# Tuning a nanobody against a galectin-4-like protein

The target is a galectin-4-like protein from Dendropsophus ebraccatus, or possibly one domain of it: MTAYAPPEPYQAIFKANFAERQKVYIRGTIPESSHGFAVNLINSNTSDVYLHINPNFKRRTVVRNTLQDGKWGQEELDTPFMPFQCGKEFTMEIKNKGDALFVYVNGKILFIFVHRLPFKDIDVLEVTGNCKCTCVQF

The starting binder, a nanobody numbered sequentially along its chain: QVQLQESGGGLVQAGGSLRLSCAASGSTEGIFAMGWYRQAPGKQREFVAISFTTFINYAGSVKGRFTISRDNAKNTVYLQMNSLEPEDTAVYYCNVVTFTESYWGQGTQVTVSA

This is the structural model for those sequences.
């Protein structure tokens, strides 16, 4: 599926869940005044957020976490660089490699997220906050 | 910080209706989900309904009877509860989730008499 200039916030349903060897590609722009945005992988049956990716400009970090039963888990903050800039375009790829999600930003690996929850039930992609998607493919 | 003000609980006979409200104030930038959980005596807290910015989800036990809605200008989430059953008796908790924090109300009692 490919969506050009999708609505904001963006939501899409994976046809057969987000399975091993599948990937998500996102191209977007960040407004000059952005406080941050989020890319969420969601289980719509439980409403758990399996992976929350939050480029957070006030904290100057890319926060990763899981929301389960309305509670955030332990934040993961370490990355080799901060690729997101207000007023700039970015690309993101999220690849499911079975035991972990590999996330690339602007073509470079940013982090690996070891699955905390069974990934077979991830069925929703959401992009929300101060970010304008220009293209989404999955 | 986000502060939550819950209202709307009470006693009702089976088959009746109640509407719960939860208003969020303070640093409300970054709220992406607002919802409701409930806890009956001797049971674990359970999911009832949640409103993300683009979709809504319900627990199976309340589908068709409960309706969640949001007023984003007021940062307020509502739960309209119709066709109430004694099994809906619980303390209902508002849950408001920002990108980095999760906030819980103090809870409001809903009691459904036979």
């Amino acid at each position: 599926m490919t969506a050009y200039a999708p609505p904001e916030p963006y939501q899409a349903i994976f046809k057969a869940n987000f399975a091993e060897r599948q990937k998500v590609y996102i191209r977007g722009t960040i407004p000059e005044s952005s406080h941050g945005f989020a890319v969420n992988l969601i289980n719509s049956n439980t409403s758990d957020v399996y992976l929350h990716i939050n480029p957070n400009f006030k904290r100057r970090t890319v926060v990763r976490n899981t929301l389960q039963d309305g509670k955030w888990g332990q934040e993961e903050l370490d990355t080799p660089f901060m690729p997101f800039q207000c007023g700039k375009e970015f690309t993101m790829e999220i690849k499911n490699k079975g035991d972990a999600l590999f996330v690339y930003v602007n073509g470079k690996i940013l982090f690996i997220f070891v699955h905390r929850l069974p990934f077979k039930d991830i069925d929703v992609l959401e992009v929300t906050g101060n970010c304008k998607c220009t293209c989404v493919q999955f | 910080q986000v502060q939550l003000q819950e209202s709307g609980g009470g006693l009702v006979q089976a088959g009746g209706s109640l509407r719960l409200s939860c208003a969020a104030s303070g640093s409300t930038e970054g709220i992406f989900a607002m919802g409701w959980y409930r806890q009956a005596p001797g049971k674990q807290r359970e999911f009832v309904a949640i409103s993300f910015t683009t979709f809504i989800n319900y627990a199976g036990s309340v589908k068709g009877r409960f309706t969640i809605s949001r007023d984003n200008a007021k940062n307020t989430v509502y739960l309209q509860m119709n066709s109430l059953e004694p099994e809906d008796t619980a303390v209902y908790y508002c849950n408001v989730v920002t990108f980095t924090e999760s906030y819980w109300g103090q809870g409001t009692q809903v009691t459904v008499s036979a």

All structures and binding effects here come from computation rather than experiment.

## Trial 1: S102R

Q: Binder Ser102, in CDR3, hydrogen-bonds to the backbone of target Gly70. What happens when it becomes arginine?

A: Computed binding goes down sharply, and the starting design remains the baseline. No reliable bound structure emerges. A long, charged side chain probably fits poorly where a short hydroxyl meets the target backbone.

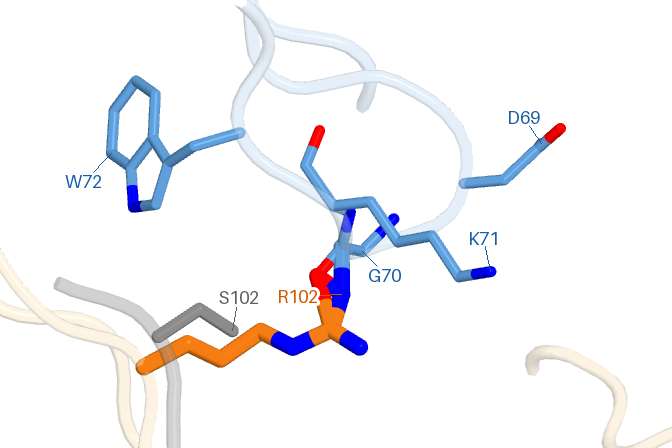
S102R near target Asp69, Gly70, Lys71 and Trp72, with the old side chain gray, the new one orange and target residues blue. In every panel, a dashed line is a polar contact in that particular model; the text follows the consensus of the predictions, so the two can differ.

## Trial 2: F32M, F52Y, F99Y

Q: Binder Phe32 (CDR1) touches target Val49 and Trp72, Phe52 (CDR2) covers target Ile42, Ser47 and Val49, and Phe99 (CDR3) nestles among target Phe37, Ala38, His52, Asn54 and Thr128. How do a methionine and two tyrosines fare?

A: They are far inferior by the score and are dropped. The binder cannot be placed with confidence. An extra hydroxyl may crowd the site around position 99, but any of the mutations could be responsible.

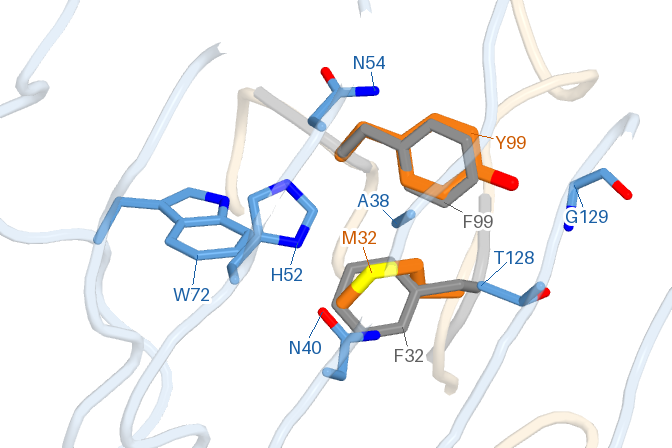
F99Y and F32M near target Ala38, His52, Asn54 and Trp72.

## Trial 3: F32L

Q: What if binder Phe32, against target Val49 and Trp72, alone becomes leucine?

A: F32L is predicted to boost binding and joins the baseline. Leucine keeps the Trp72 contact but leaves Val49, while binder Phe47 loses target Ser47. A smaller hydrophobic group may fit more comfortably, though the contacts alone do not explain the gain.

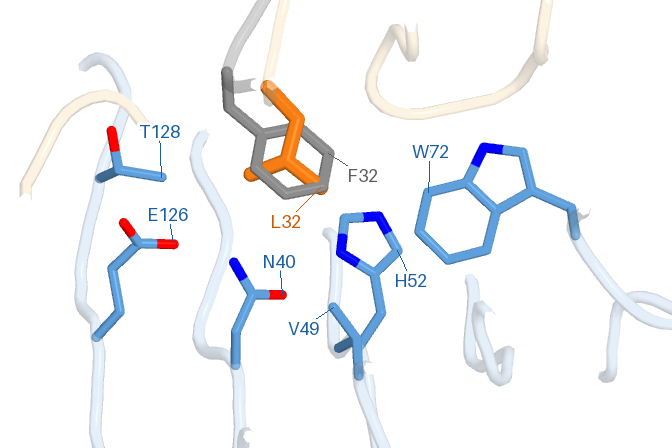
F32L near target Val49, His52 and Trp72.

## Trial 4: L32R, F52M, F99W

Q: Binder Leu32 rests on target Trp72, Phe52 on the target's Ile42 patch, and Phe99 beside target Phe37 and His52. What do arginine, methionine and tryptophan do in their places?

A: Computed binding goes down steeply, so the baseline stands. There is no dependable complex to inspect. Charge at 32 or bulk at 99 could disturb the packing, but the effects cannot be separated.

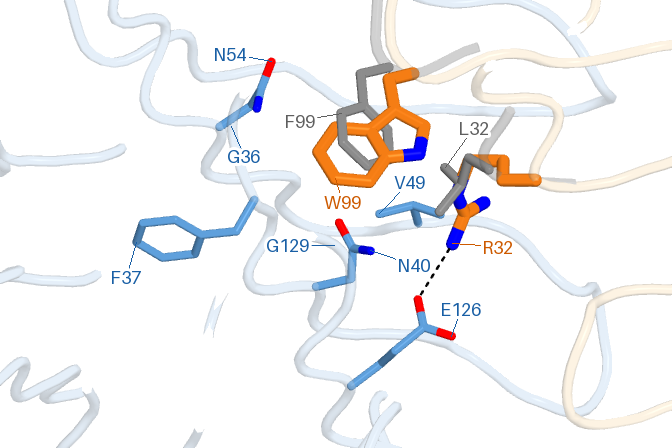
F99W and L32R near target Phe37, Val49, Asn54 and Glu126.

## Trial 5: E29D, T100K, S102P

Q: Binder Glu29 grazes target Lys58, Thr100 lightly touches a patch including target Arg59 and Glu75, and Ser102 bonds to target Gly70. What follows from aspartate, lysine and proline?

A: The set is predicted to diminish binding greatly and is discarded. Its placement is uncertain. Proline lacks serine's hydroxyl and restricts the backbone, while lysine may be repelled by Arg59.

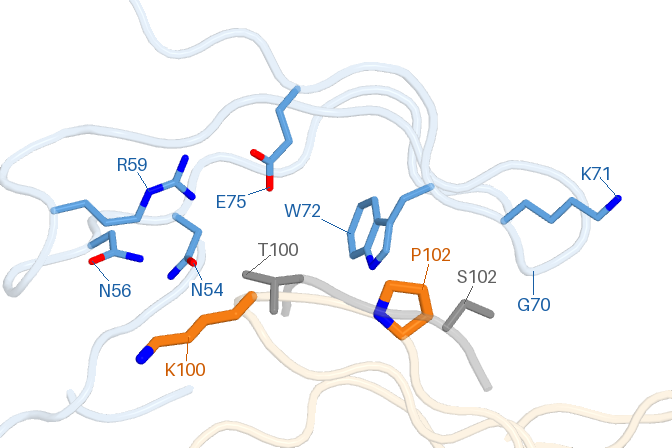
T100K and S102P near target Arg59, Gly70, Trp72 and Glu75.

## Trial 6: T98W

Q: Binder Thr98 hydrogen-bonds to target Trp72 through its own backbone. Does changing its side chain to tryptophan matter?

A: By the score, the variant is far inferior, and threonine stays. No convincing binding arrangement is found. The large ring may distort CDR3, since even a backbone bond depends on the loop's shape.

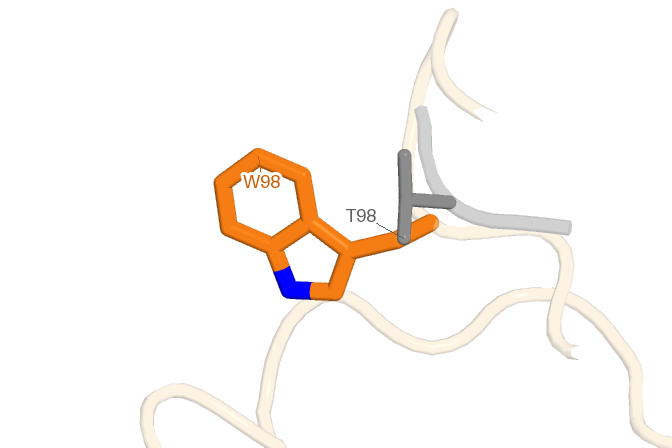
T98W, with no target residue near enough to draw.

## Trial 7: F55L, T100S, E101R

Q: Binder Phe55 lies against target Ile42, Thr100 skims the area around target Arg59, and the Glu101 backbone bonds to target Trp72. How do leucine, serine and arginine compare?

A: Computed binding goes down a long way, and none is kept. Leu55 shifts to target Ser44, Ser100 makes only glancing contact, and Arg101 loses the backbone bond. Binder Glu29 gains a bond to target His35, but a loosened CDR3 may cost more.

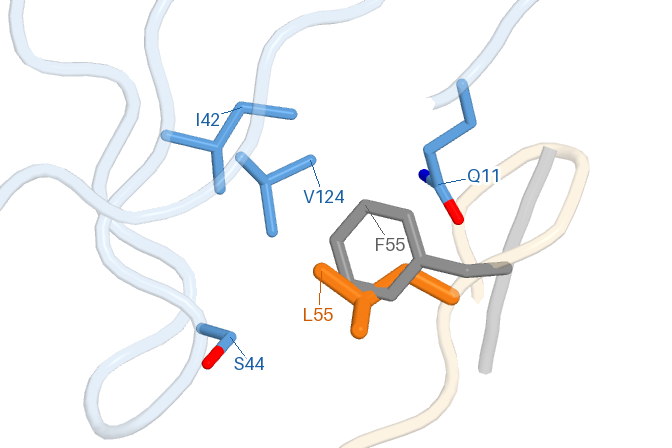
F55L near target Gln11, Ile42, Ser44 and Val124.

## Trial 8: T28S, G30D, A33R

Q: In the binder's CDR1, Thr28, Gly30 and Ala33 make no lasting contact with the target. What comes of serine, aspartate and arginine there?

A: The trio is superior by the score and enters the baseline. Ser28 stays free, Asp30 meets target His35, and Arg33 lies along target Leu67 while bonding to the target's Ser47 backbone. Arginine suits this double role with its hydrocarbon stem and polar tip. The added contacts may outweigh bonds lost by binder Thr54 and Asn57, though no single mutation can take the credit.

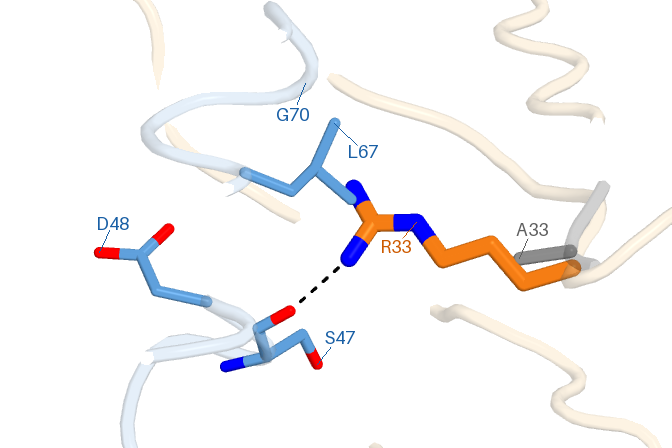
A33R near target Ser47, Asp48, Leu67 and Gly70.

## Trial 9: S28G, E29D

Q: Binder Ser28 and Glu29 have no consistent target partner in this baseline. What does shortening both do?

A: Computed binding is about level, and the baseline is retained. Gly28 stays clear and Asp29 only brushes target Asn56, so both probably contribute little here.

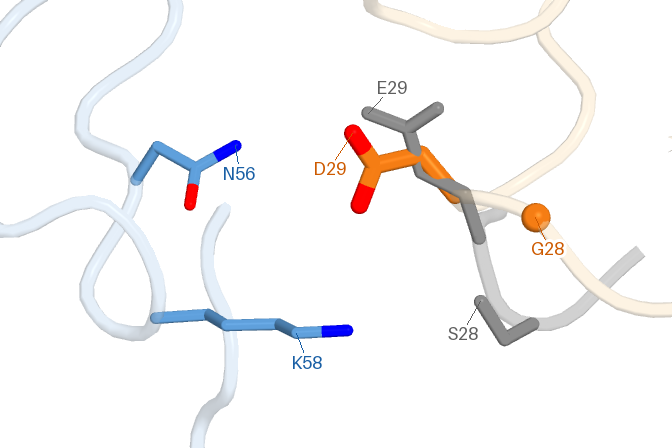
E29D and S28G near target Asn56 and Lys58.

## Trial 10: L32F, F52Y, F55R

Q: Binder Leu32 contacts target Trp72, Phe52 covers target Ile42, Ser47 and Val49, and Phe55 touches target Gln11, Ile42 and Val124. What about phenylalanine, tyrosine and arginine?

A: Together they are predicted to diminish binding and are left behind. Phe32 moves to target Val49 and Thr128, Tyr52 bonds to the Ser47 backbone, and Arg55 bonds to Gln11. Binder Thr53 and Thr54 lose bonds to target Thr128 and Glu126, suggesting that the new polar contacts come at the expense of existing ones.

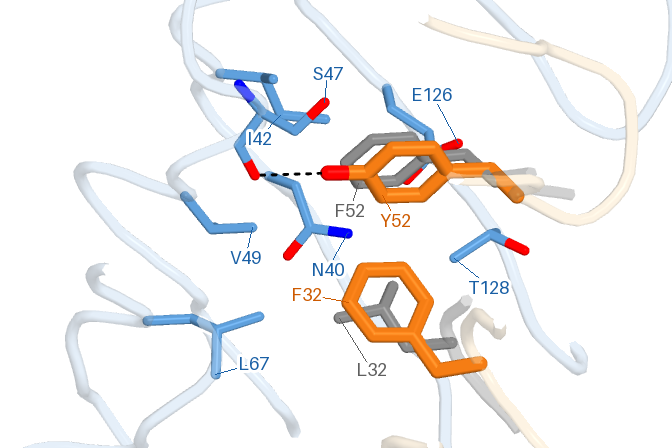
L32F and F52Y near target Ile42, Ser47, Val49 and Thr128.

## Trial 11: F52R, T54A, E101D

Q: Binder Phe52 sits on the target's Ile42 patch, Thr54 engages target Pro9, Gln11 and Glu126, and Glu101 bonds to target Trp72. How do arginine, alanine and aspartate perform?

A: They roughly tie by the score and are not adopted. Arg52 bonds to Gln11 and forms a salt bridge with Glu126, Ala54 retains only Pro9, and Asp101 preserves the backbone bond. Arginine may be taking over the polar partners that position 54 gives up.

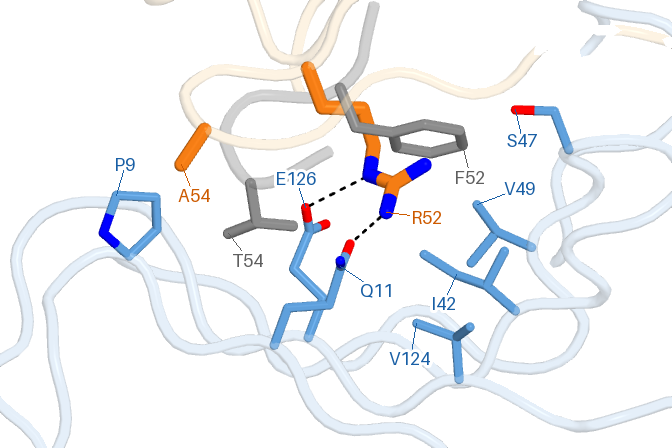
F52R and T54A near target Pro9, Gln11, Ile42 and Glu126.

## Trial 12: T98S

Q: The backbone of binder Thr98 bonds to target Trp72. What happens with serine, which has one methyl group fewer?

A: Computed binding hardly moves, and Thr98 remains. The bond survives. Taken with T98W, this suggests that the methyl is dispensable but a large side chain is disruptive.

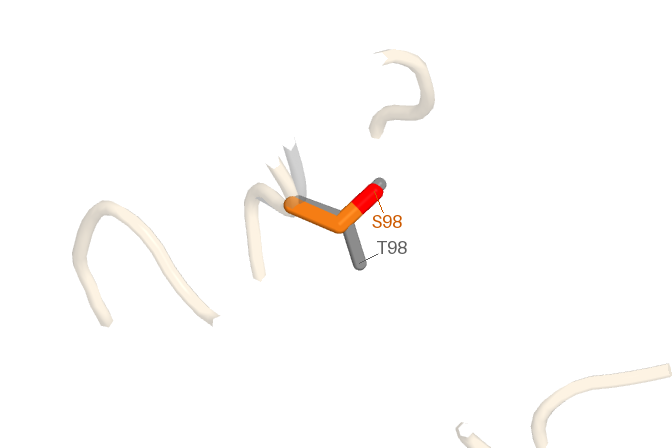
T98S, with no target residue within drawing range.

## Trial 13: D30R, R33K, S102Y

Q: Binder Asp30 touches target His35, Arg33 spans target Ser47 and Leu67, and Ser102 bonds to target Gly70. Where do arginine, lysine and tyrosine lead?

A: The variant is predicted to diminish binding severely and is set aside. Its contacts cannot be modelled reliably. Ser102 is a suspect because every variant replacing it fares badly, although the CDR1 mutations may contribute.

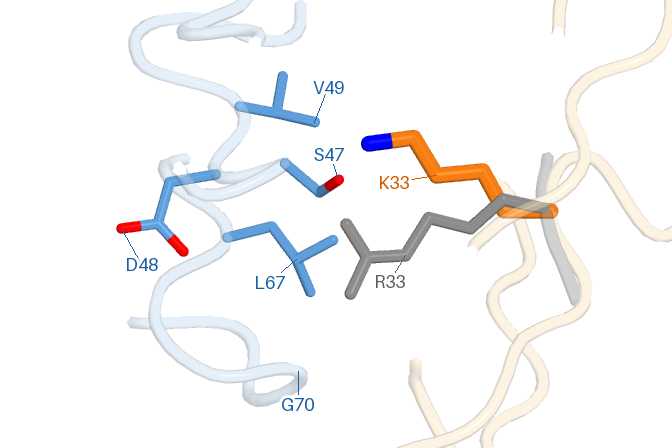
R33K laid onto the baseline's pose, near target Ser47, Val49 and Leu67.

## Trial 14: F52G, V97I

Q: Binder Phe52 covers target Ile42, Ser47 and Val49, while Val97 in CDR3 presses on target Leu67 and Trp72. What if the first loses its side chain and the second grows by a carbon?

A: Computed binding goes up, and both mutations join the baseline. Gly52 has no stable contact, while Ile97 adds target Gly70 to valine's partners. Binder Glu29 and Thr54 gain bonds to target Asn56 and Gln11, respectively. Isoleucine may fill its site better, or removing the ring may let the loops resettle.

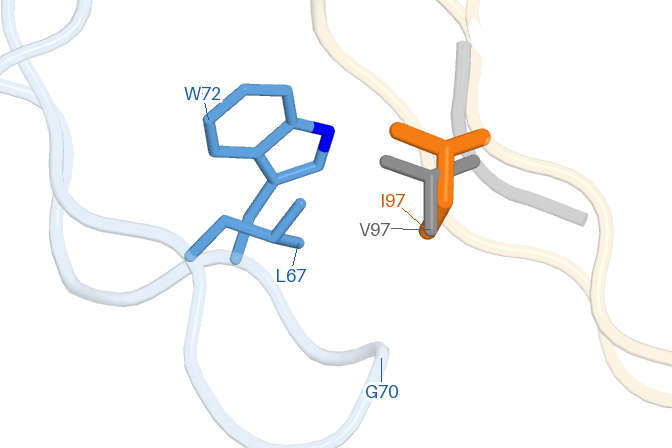
V97I near target Leu67, Gly70 and Trp72.

## Trial 15: R33Y, N57V

Q: Binder Arg33 and Asn57 both hydrogen-bond to target Ser47, and Arg33 also leans on target Leu67. What do tyrosine and valine bring?

A: This pair is much inferior by the score and is not kept. Tyr33 bonds to target Asn40 and Glu126, and Val57 rests against target Ser44, Asn45 and Ser47. Neither bonds to Ser47, so the new packing probably fails to replace that polar anchoring.

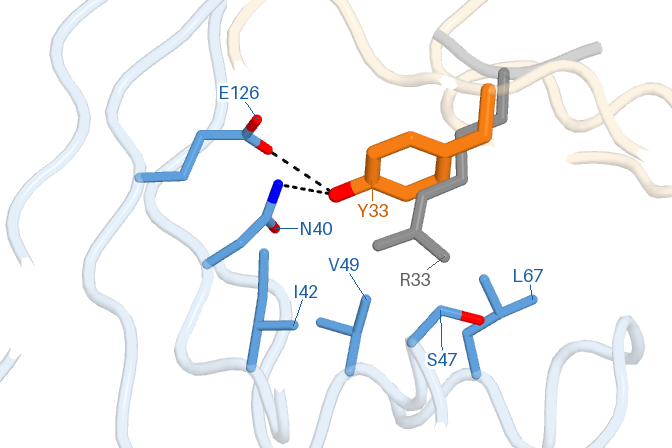
R33Y near target Asn40, Ser47, Leu67 and Glu126.

## Trial 16: I97V, F99W, E101D

Q: Binder Ile97 touches target Leu67, Gly70 and Trp72, and Phe99 sits by target Phe37. The Phe99 and Glu101 backbones bond to target His52 and Trp72, respectively. How do these chemically similar replacements fare?

A: Computed binding goes down, leaving the baseline in place. Val97 loses Gly70, and although Trp99 occupies much the same site, the backbone bonds at 99 and 101 disappear. Aspartate keeps its bond in trial 11, so the larger ring may be what displaces the loop.

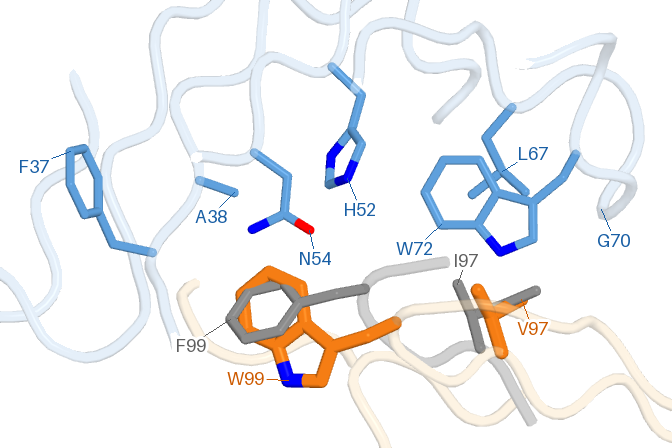
F99W and I97V near target Phe37, His52, Leu67 and Trp72.

## Trial 17: I97V, T100Y

Q: Binder Ile97 meets target Leu67, Gly70 and Trp72, and Thr100 now contacts target Val63. What results from valine and tyrosine?

A: They are predicted to diminish binding heavily and are dropped. Val97 again loses Gly70, Tyr100 reaches target Asn56 and Arg59, and binder Phe99 loses target Phe37 and its bond to target His52. Since earlier baselines tolerate valine, tyrosine pulling CDR3 out of position is the likelier cause.

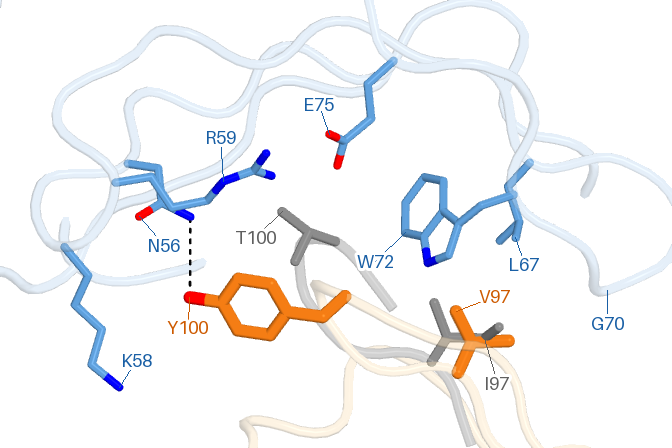
T100Y and I97V near target Asn56, Arg59, Leu67 and Trp72.

## The resulting design

The best design comes from trial 14 and is far superior to the start by the score. It carries T28S, G30D, F32L, A33R, F52G and V97I, and its interface is predicted with confidence.

Its sequence: QVQLQESGGGLVQAGGSLRLSCAASGSSEDILRMGWYRQAPGKQREFVAISGTTFINYAGSVKGRFTISRDNAKNTVYLQMNSLEPEDTAVYYCNVITFTESYWGQGTQVTVSA

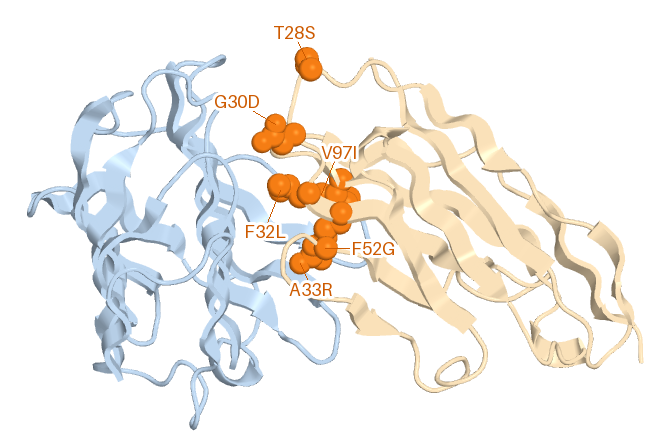
The whole final complex, with the target pale blue, the binder pale orange and side chains that differ from the start as orange spheres.

## What this target wants from a binder

The predictions favor a CDR3 that keeps its backbone bonds, from binder positions 98 and 101 to target Trp72 and from 99 to target His52. The preferred side chains are a branched hydrophobe at 97, threonine or serine at 98, phenylalanine at 99, compact threonine at 100, an acidic residue at 101 and serine at 102. Binder framework residues Tyr37 and Trp104 add contacts around target Gly70.

Elsewhere on the binder, they favor leucine over phenylalanine at 32, Arg33 and Asn57 as polar partners for target Ser47, and the hydroxyls of Thr53 and Thr54 facing target Thr128, Gln11 and Glu126. Position 52 needs no aromatic ring, at least alongside Ile97.

They disfavor bulk at 98 and arginine at 102 most clearly, because those mutations are tested alone. Combined mutations also caution against other replacements for Ser102, larger side chains at 99 and 100, and trading the hydrogen bonds to target Ser47 for packing.